The starting design was a 68-residue minibinder with three helices, and the modelling found no settled position for it on its target, the large ribosomal subunit protein uL18. Nothing here was measured in an experiment: the structures and the effects on binding are all computational predictions.

The target sequence: MITKLDKNASRKKRHARVRSKIAGTAQRPRLNVFRSNKYIYAQLIDDMNGVTLASASSMEKDFSVESTGNVEAATKVGETIAKRATENGLKSVVFDRGGYLYHGRVKALAEAARENGLQF

The starting binder: SEALLAAARRLGRRVLRVLRRRGRRPDERALRRFYNRVIVDADGEASAEDLRDFIDFARGLLRDAERQ

Computed backbone of the complex, before any changes:
């Protein structure tokens, strides 16, 4: 019998393999996404130096959205991370879905980032 | 609840220290902003949902920082 732990372990193993093949650098950082019920956070990570070069979140006070965890908020986060990337001289990134499916909020964030100048 | 709030405070402070040590300053700033909103500005009146959301966020940042 395959238990629920065995299925979770398989998912975690697949995610770890993807992470090991996706590495950001200072010139081509990893665009990573966290989300929760209420908030969305994007990072540009230089995995070689272990630092986050830029970030954007729906927690920021100057977000003028009614909800901080929906598609509209995800779009605004994508726009913001792209603008901050440009301010830091960054254009090319490696997108990391973080184990999330490419739809809804994650897709909205990624598409907004592309529309605002990030290449991936 | 008081237990959930105490757990959120403890986790938040721990993760802030880890992020600072690891040179993850944008993440530290984002977590500090969230901590101030949910824990400091709410003055102990944050909902359980808000506290759990904060805890999930803090754990996510910690997990990514530790997987270099």
């Amino acid at each position: 019998m395959i238990t629920k732990l065995d299925k979770n372990a398989s998912r975690k193993k697949r995610h770890a393999r993807v992470r090991s093949k996706i590495a950001g650098t200072a010139q081509r950082p990893r665009l990573n996404v966290f989300r929760s019920n209420k908030y969305i956070y994007a990072q540009l990570i230089d995995d070689m130096n272990g630092v986050t070069l830029a970030s954007a979140s729906s927690m920021e006070k100057d977000f003028s959205v009614e909800s901080t965890g929906n598609v509209e908020a995800a779009t605004k986060v994508g726009e913001t991370i792209a603008k901050r990337a440009t301010e830091n001289g960054l254009k090319s990134v490696v997108f990391d879905r973080g184990g999330y499916l490419y739809h809804g909020r994650v897709k909205a964030l990624a598409e907004a980032a592309r529309e605002n100048g990030l290449q991936f | 609840s008081e237990a959930l709030l105490a757990a959120a405070r403890r986790l938040g402070r721990r993760v802030l220290r880890v992020l600072r040590r690891r040179g993850r300053r944008p993440d530290e700033r984002a977590l500090r902003r969230f901590y101030n909103r949910v824990i400091v500005d709410a003055d102990g009146e944050a909902s359980a949902e808000d506290l759990r959301d904060f805890i999930d966020f803090a754990r996510g940042l910690l997990r990514d920082a530790e997987r270099q």

A script chose the changes, and each new design was compared with its parent, the best design up to that point. Changes always refer to the binder, and target residues are identified as such.

The first design combined D27Q/R37Y in helix 2 with F57Y in helix 3. With the parent unsettled, none of the old residues had dependable contacts. The combination was predicted to impair binding. Removing two charges and adding tyrosines left the binder without a clear position, so no contact explained the loss.

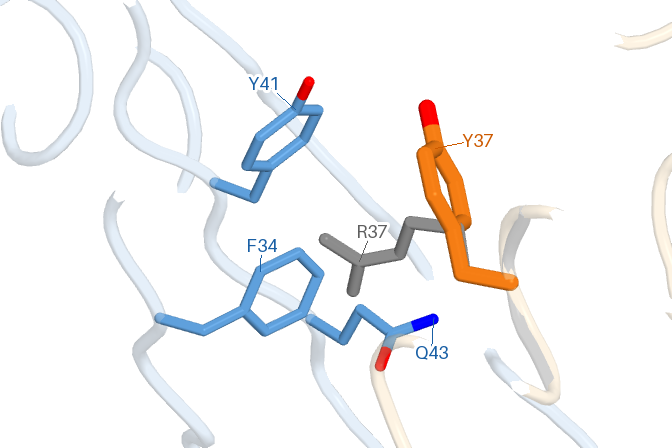
R37Y near target F34, Y41 and Q43, with the parent overlaid on the new pose, the old side chain gray, the new one orange and target residues blue. Here and below, any dashes link polar atoms that lie close in one sampled model; the text counts only contacts that most of the models share.

D27L/F34Y/D53L replaced aspartates in helices 2 and 3 with leucines and added a hydroxyl to the binder's F34 in helix 2. The result was a predicted loss. The extra hydrophobic surface did not give the binder a definite place to sit.

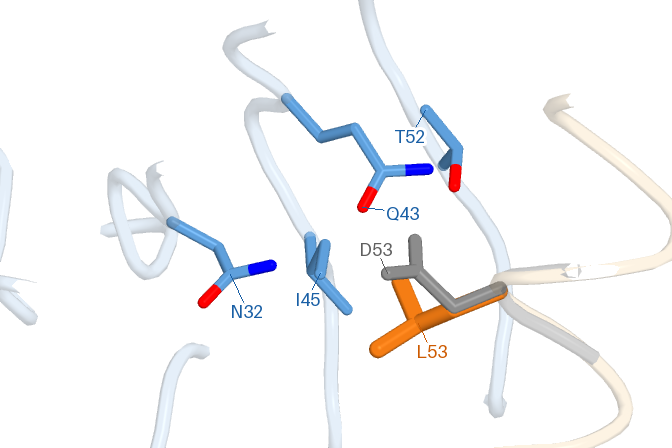
D53L with target N32, Q43, I45 and T52, the parent overlaid on the new pose.

E2A/I55R/G60P trimmed a glutamate in helix 1 and put an arginine and a proline into helix 3. This design was predicted to bind more weakly, and its placement stayed uncertain. Proline tends to disrupt helices, which may have contributed.

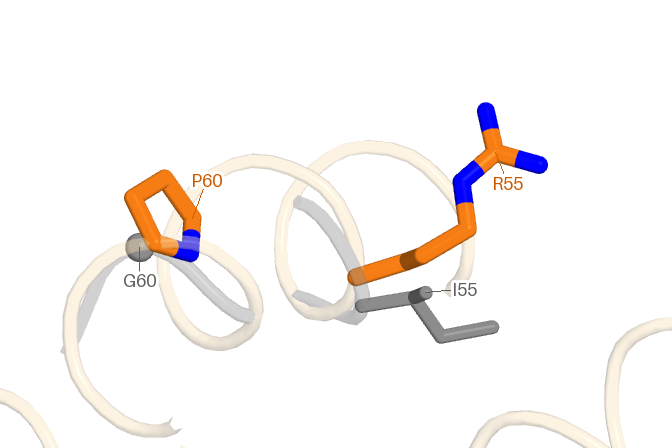
G60P and I55R, the parent overlaid on the new pose, with no target residue near enough to draw.

F34I/R37Y altered only helix 2, removing one aromatic ring and introducing another a turn later. The pair was predicted to be damaging. No reliable complex emerged that could show why.

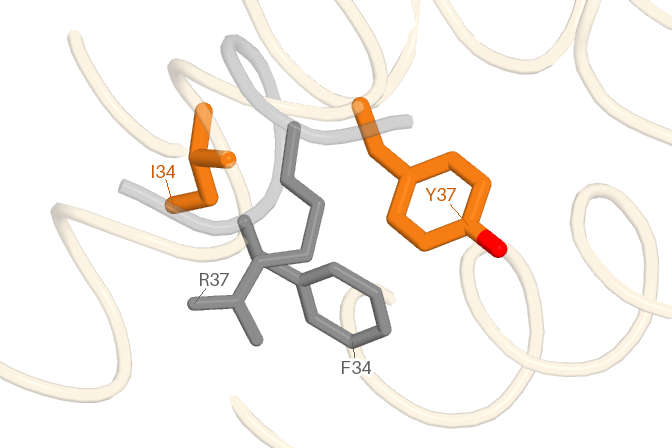
R37Y and F34I, the parent superimposed on the new pose, with no target residue in drawing range.

R37M/D53E exchanged a helix 2 arginine for uncharged methionine and lengthened an acidic side chain in helix 3. Predicted binding fell, and the binder's position remained unresolved.

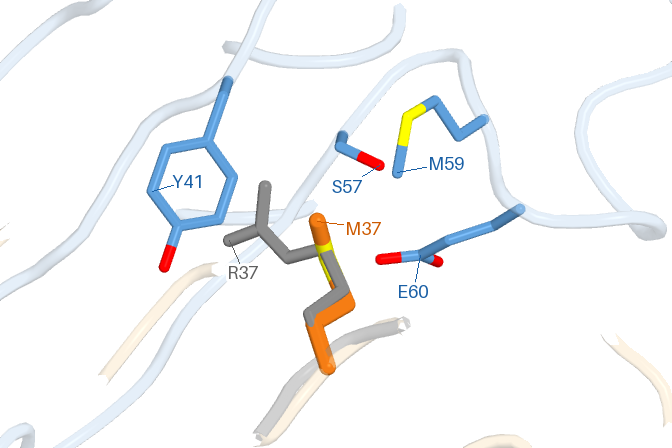
R37M with target Y41, S57, M59 and E60, the parent overlaid on the new pose.

D27N/R33K made two conservative swaps in helix 2, an acid to its amide and one basic residue to another. These were predicted to impair binding, again without trustworthy contacts to interpret. The starting sequence remained the parent.

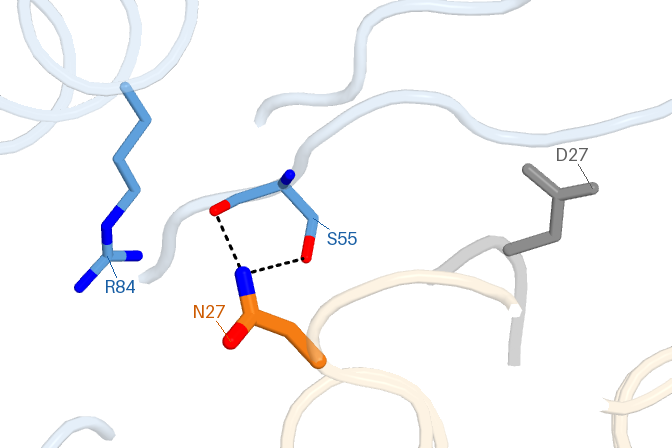
D27N with target S55 and R84, the parent overlaid on the new pose.

R24Q/G60F/D64T changed an arginine in the loop before helix 2, along with a glycine and an aspartate in helix 3, none of which had an established partner. The outcome was a large predicted gain, and this design became the parent.

The binder now lay in a defined position on the target's β-sheet. Q24 hydrogen-bonded to the backbone of target G50 and T52, F60 rested against target N32, V33, F34, Y41 and Q43, and T64 hydrogen-bonded to target Q43. Phenylalanine plausibly supplied an anchor where glycine had no side chain, and it also suits a helix better. Because the three changes arrived together, none could take the credit alone.

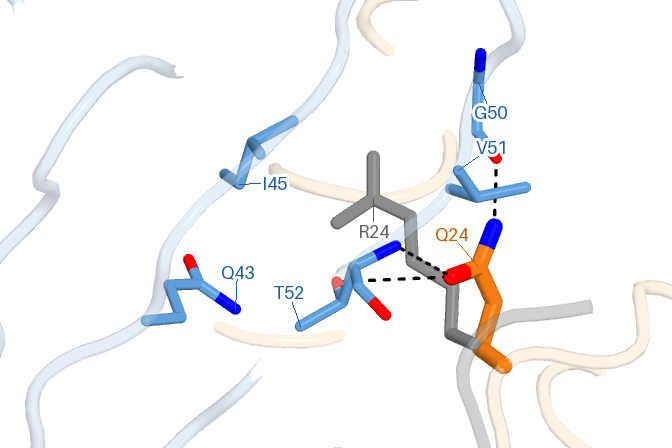
R24Q with target Q43, I45, G50, V51 and T52.

Next came R37Y/L61A/R67K. In the parent, R37 leaned on target M59 and L61 on target Y41. R67, late in helix 3, formed a salt bridge with target D47 and hydrogen bonds to the backbone of target R19 and I22, while lying against the like-charged target R30. The design was predicted to bind far more weakly, and its position became uncertain. Alanine probably covered less of the tyrosine, and lysine may have been unable to reproduce arginine's spread of hydrogen bonds.

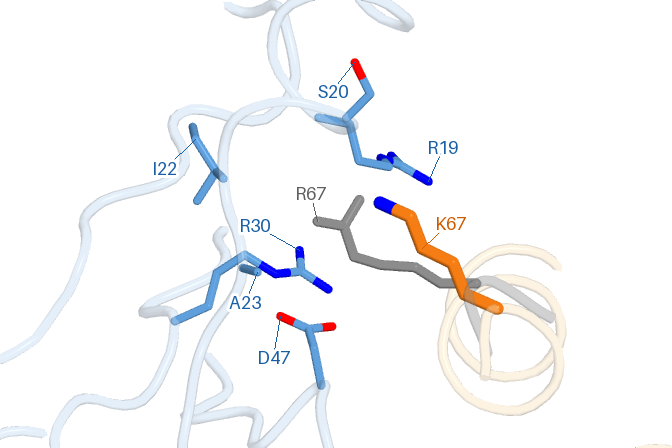
R67K with target R19, S20, I22, A23, R30 and D47.

R37E/T64D placed acids at the positions that touched target M59 and hydrogen-bonded to target Q43, respectively. This gave a predicted loss, although the binder stayed docked. E37 hydrogen-bonded to target Y39, and binder F57 reached target M59. D64 formed a salt bridge with target R30, hydrogen-bonded to target N32 and touched target I45. These favorable-looking contacts did not explain the result, though the cost of stripping water from two carboxylates may have outweighed them.

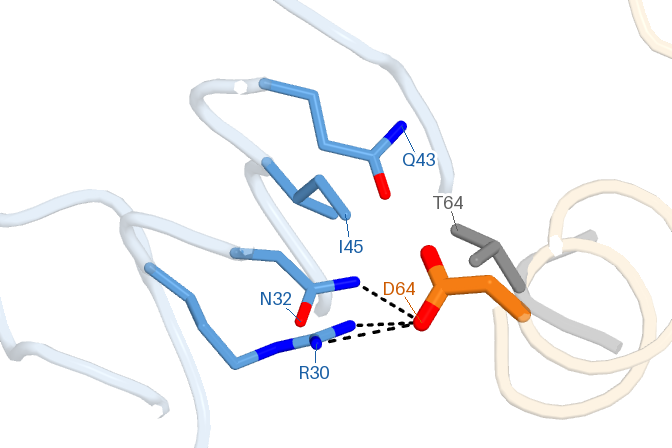
T64D with target R30, N32, Q43 and I45.

F60A/R63K removed the ring lying across target F34, Y41 and their neighbors, and swapped a helix 3 arginine that had no consistent target contact. It was predicted to be severely damaging. The binder no longer held a clear position. Since R63K was a mild change to a residue without a partner, losing the ring was the likelier cause.

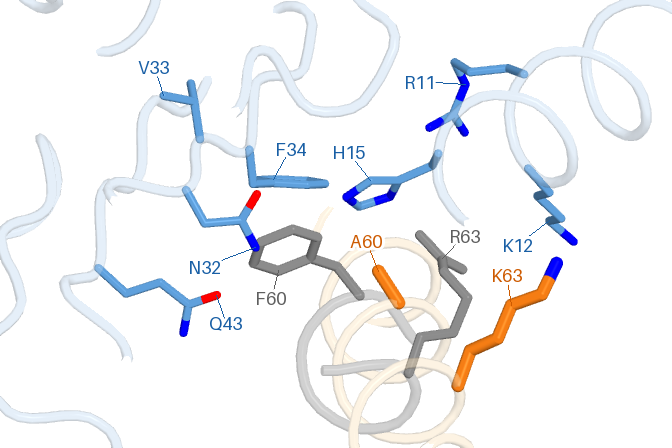
F60A and R63K, overlaid on the parent's pose, with target R11, K12, H15, N32, V33, F34 and Q43.

L61F/R67P enlarged the leucine beside target Y41 and put proline in place of the arginine paired with target D47. A large predicted loss followed, with no dependable docking. The ring may have crowded the tyrosine, while proline could not form the salt bridge and may have distorted the end of the helix.

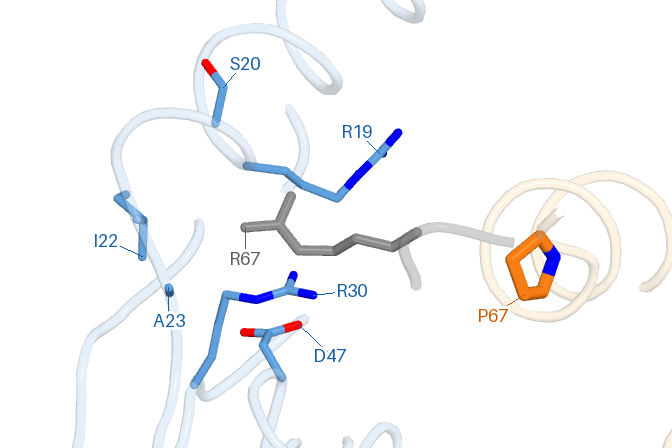
R67P, overlaid on the parent's pose, with target R19, I22, R30 and D47 among the residues drawn.

F57V/R67E shrank the side chain touching target F34 and Y41 and reversed the charge facing target D47. The changes were predicted to impair binding greatly, and the complex lost its definition. Valine may have been too small to fill the space, or glutamate may have been repelled by the target's aspartate.

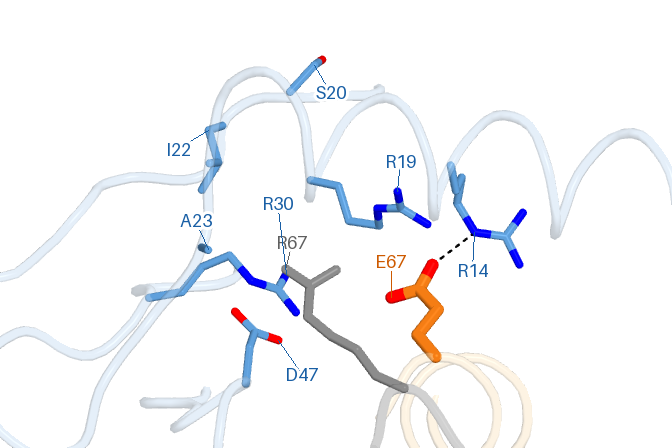
R67E with target R14, R19, S20, I22, A23, R30 and D47.

A3L/F57I enlarged a helix 1 alanine with no lasting target contact and replaced the ring against target F34 and Y41 with isoleucine. This design was predicted to bind far more tightly, and both changes were carried into the new parent.

I57 kept the contact with target F34 and met target S36 and M59 instead of Y41. Binder D53 gained hydrogen bonds to the backbone of target N37 and K38, and binder R37 bonded to the backbone of target M59. Meanwhile, binder R33 left target M59, binder D56 eased away from target F34, and binder R67 lost its bond to target I22. The more compact isoleucine may have let helix 3 settle toward the target's 36–39 loop. L3 still had no regular partner, but an effect through the binder's own fold could not be excluded.

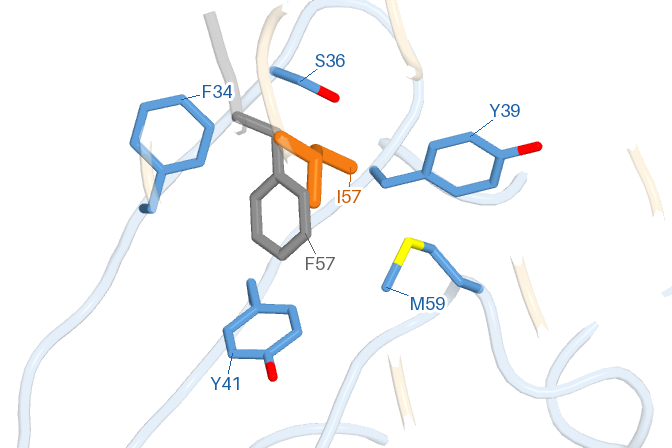
F57I with target F34, S36, Y39, Y41 and M59.

D53N/D56I/I57W reworked the middle of helix 3. D53 had hydrogen-bonded to target S36, N37 and K38, D56 had only grazed target F34, and I57 had sat among target F34, S36 and M59. The predicted loss was large, and the binder adopted a different pose. N53 now bonded to target R30 and Q43, I56 lay against target I45 and G50 through T52, and W57 met target Y41, Q43 and S55. Tryptophan may have been too bulky for the old site, and asparagine a poorer partner for the loop.

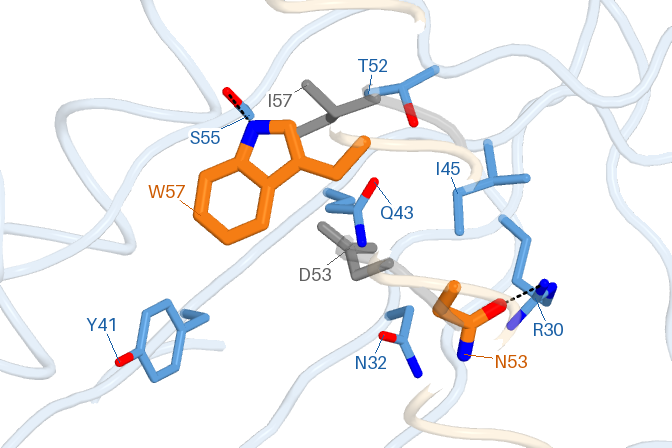
D53N and I57W with target R30, N32, Y41, Q43, I45, T52 and S55, the parent overlaid on the new pose.

Q24Y/F60V changed the glutamine that bonded to the backbone of target G50 and T52, and the ring that covered target F34, Y41 and Q43. It was predicted to be highly damaging, and no convincing placement survived. Tyrosine probably could not mimic the amide's hydrogen bonds, and valine offered much less surface than phenylalanine.

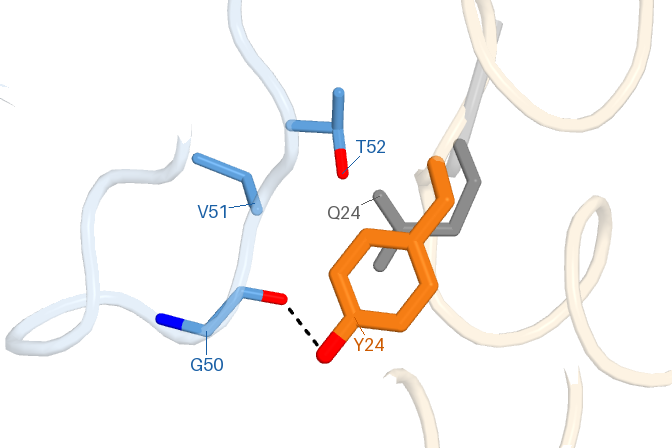
Q24Y with target G50, V51 and T52.

E49R/F60P reversed the charge of a helix 3 residue touching target K38 and substituted proline for the ring on the sheet. Binding was predicted to be much weaker, with the binder's location unclear. Arginine may have repelled the lysine, while proline removed the aromatic surface and probably strained the helix.

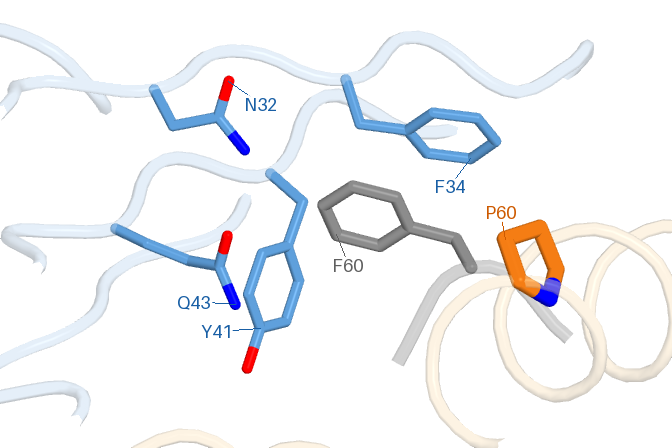
F60P, overlaid on the parent's pose, with target N32, F34, Y41 and Q43.

R37Q/F60I replaced the arginine that bonded to the backbone of target M59 and touched target K61, together with the ring on target F34, Y41 and Q43. The pair was predicted to impair binding sharply. The binder stayed docked, but Q37 merely brushed target M59 and I60 reached only target F34. Binder L61 also picked up that phenylalanine as I57 lost it. Hydrophobicity alone seemed insufficient at position 60, although the lost arginine bond may have mattered too.

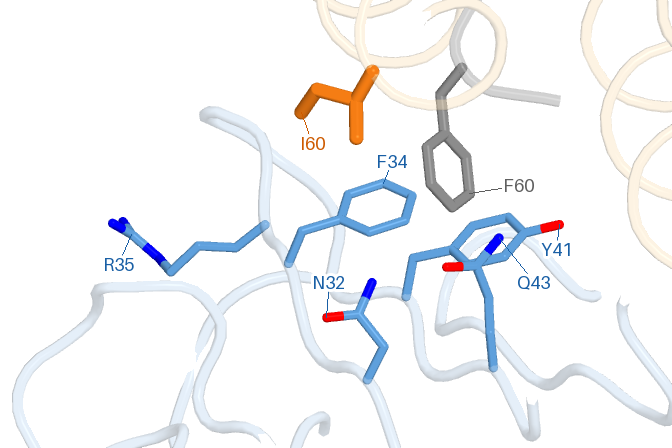
F60I with target N32, F34, R35, Y41 and Q43.

R37D/L61E put acids in place of the arginine beside target M59 and K61 and the leucine against target Y41. This brought a large predicted loss and left no well-defined complex. Aspartate could not donate arginine's hydrogen bond, and a charged glutamate was probably a poor substitute for leucine against an aromatic ring.

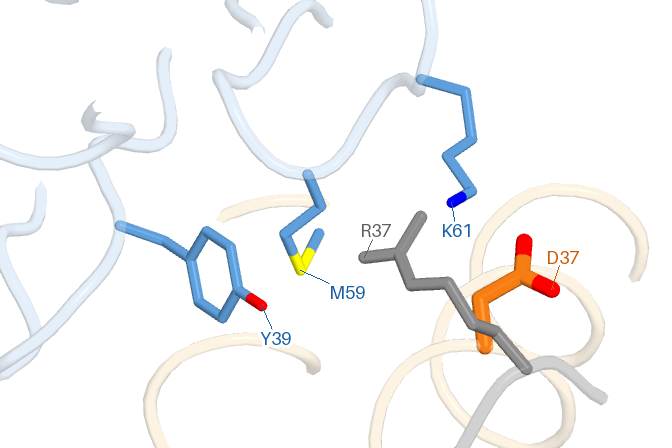
R37D, overlaid on the parent's pose, with target Y39, M59 and K61.

D53N/I57F/F60P neutralized the aspartate holding the target's 36–39 loop, restored phenylalanine beside target F34, S36 and M59, and replaced the ring over target F34, Y41 and Q43 with proline. The design was predicted to bind far more weakly and could not be placed reliably. Three contact points along one helix were probably disturbed at once, so their effects could not be separated.

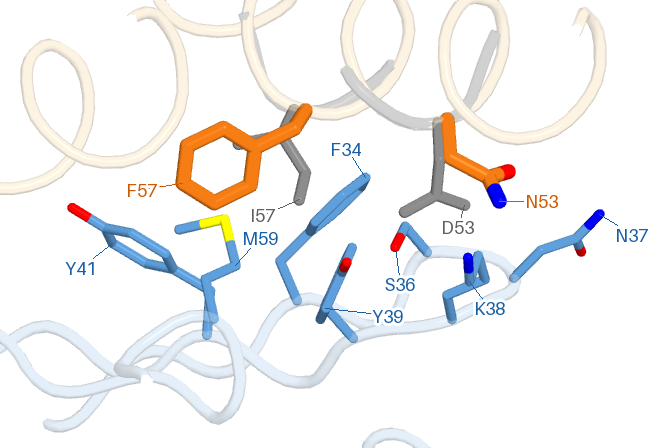
D53N and I57F, overlaid on the parent's pose, with target F34, S36, N37, K38, Y39, Y41 and M59.

The best design overall was the one that added A3L/F57I to R24Q/G60F/D64T. It had a confidently modelled interface and was predicted to bind far more tightly than the start.

Its sequence: SELLLAAARRLGRRVLRVLRRRGQRPDERALRRFYNRVIVDADGEASAEDLRDFIDIARFLLRTAERQ

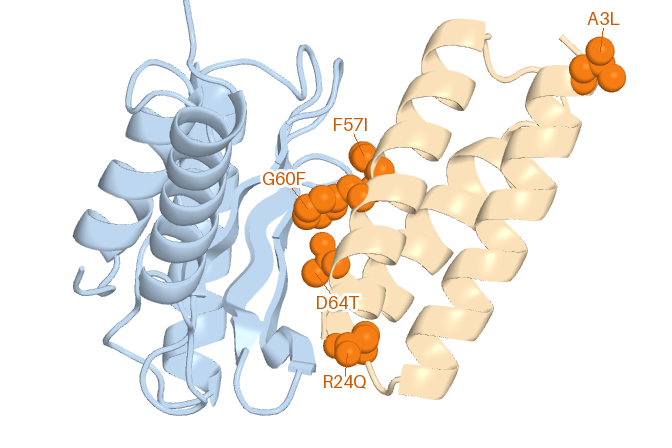
The whole final complex, with the target pale blue, the binder pale orange and the side chains that differ from the start shown as orange spheres.

The predictions favored a binder that covered the target's sheet around F34 and Y41 with a well-fitted hydrophobic face on helix 3. That meant phenylalanine at binder position 60, isoleucine at 57 and leucine at 61. Helix 2 extended the cover, with binder P26 against target T52 and A54, A30 against target Y41, and the binder's own F34 against target Y39 and M59.

Around that core, the favored design used polar side chains, often directed at the target's backbone. Binder Q24 held target G50 and T52, D53 held the loop at target S36 through K38, and R37 reached target M59. Binder D27 hydrogen-bonded to target Y41, Q43 and T52, D50 formed a salt bridge with target K38, and Q68 bonded to target T52. L3 and T64 were carried along without being among the final interface's main contacts.

The predictions disfavored designs with a smaller residue at binder position 60, an aromatic ring in place of I57, proline in helix 3, or replacements for Q24, R37, D53, L61 or R67. Every design carried several changes, so these preferences are inferences from combinations. Together they pointed to one broad aromatic anchor, medium-sized aliphatic neighbors, and a rim of hydrogen bonds to the target's strand edge and loops.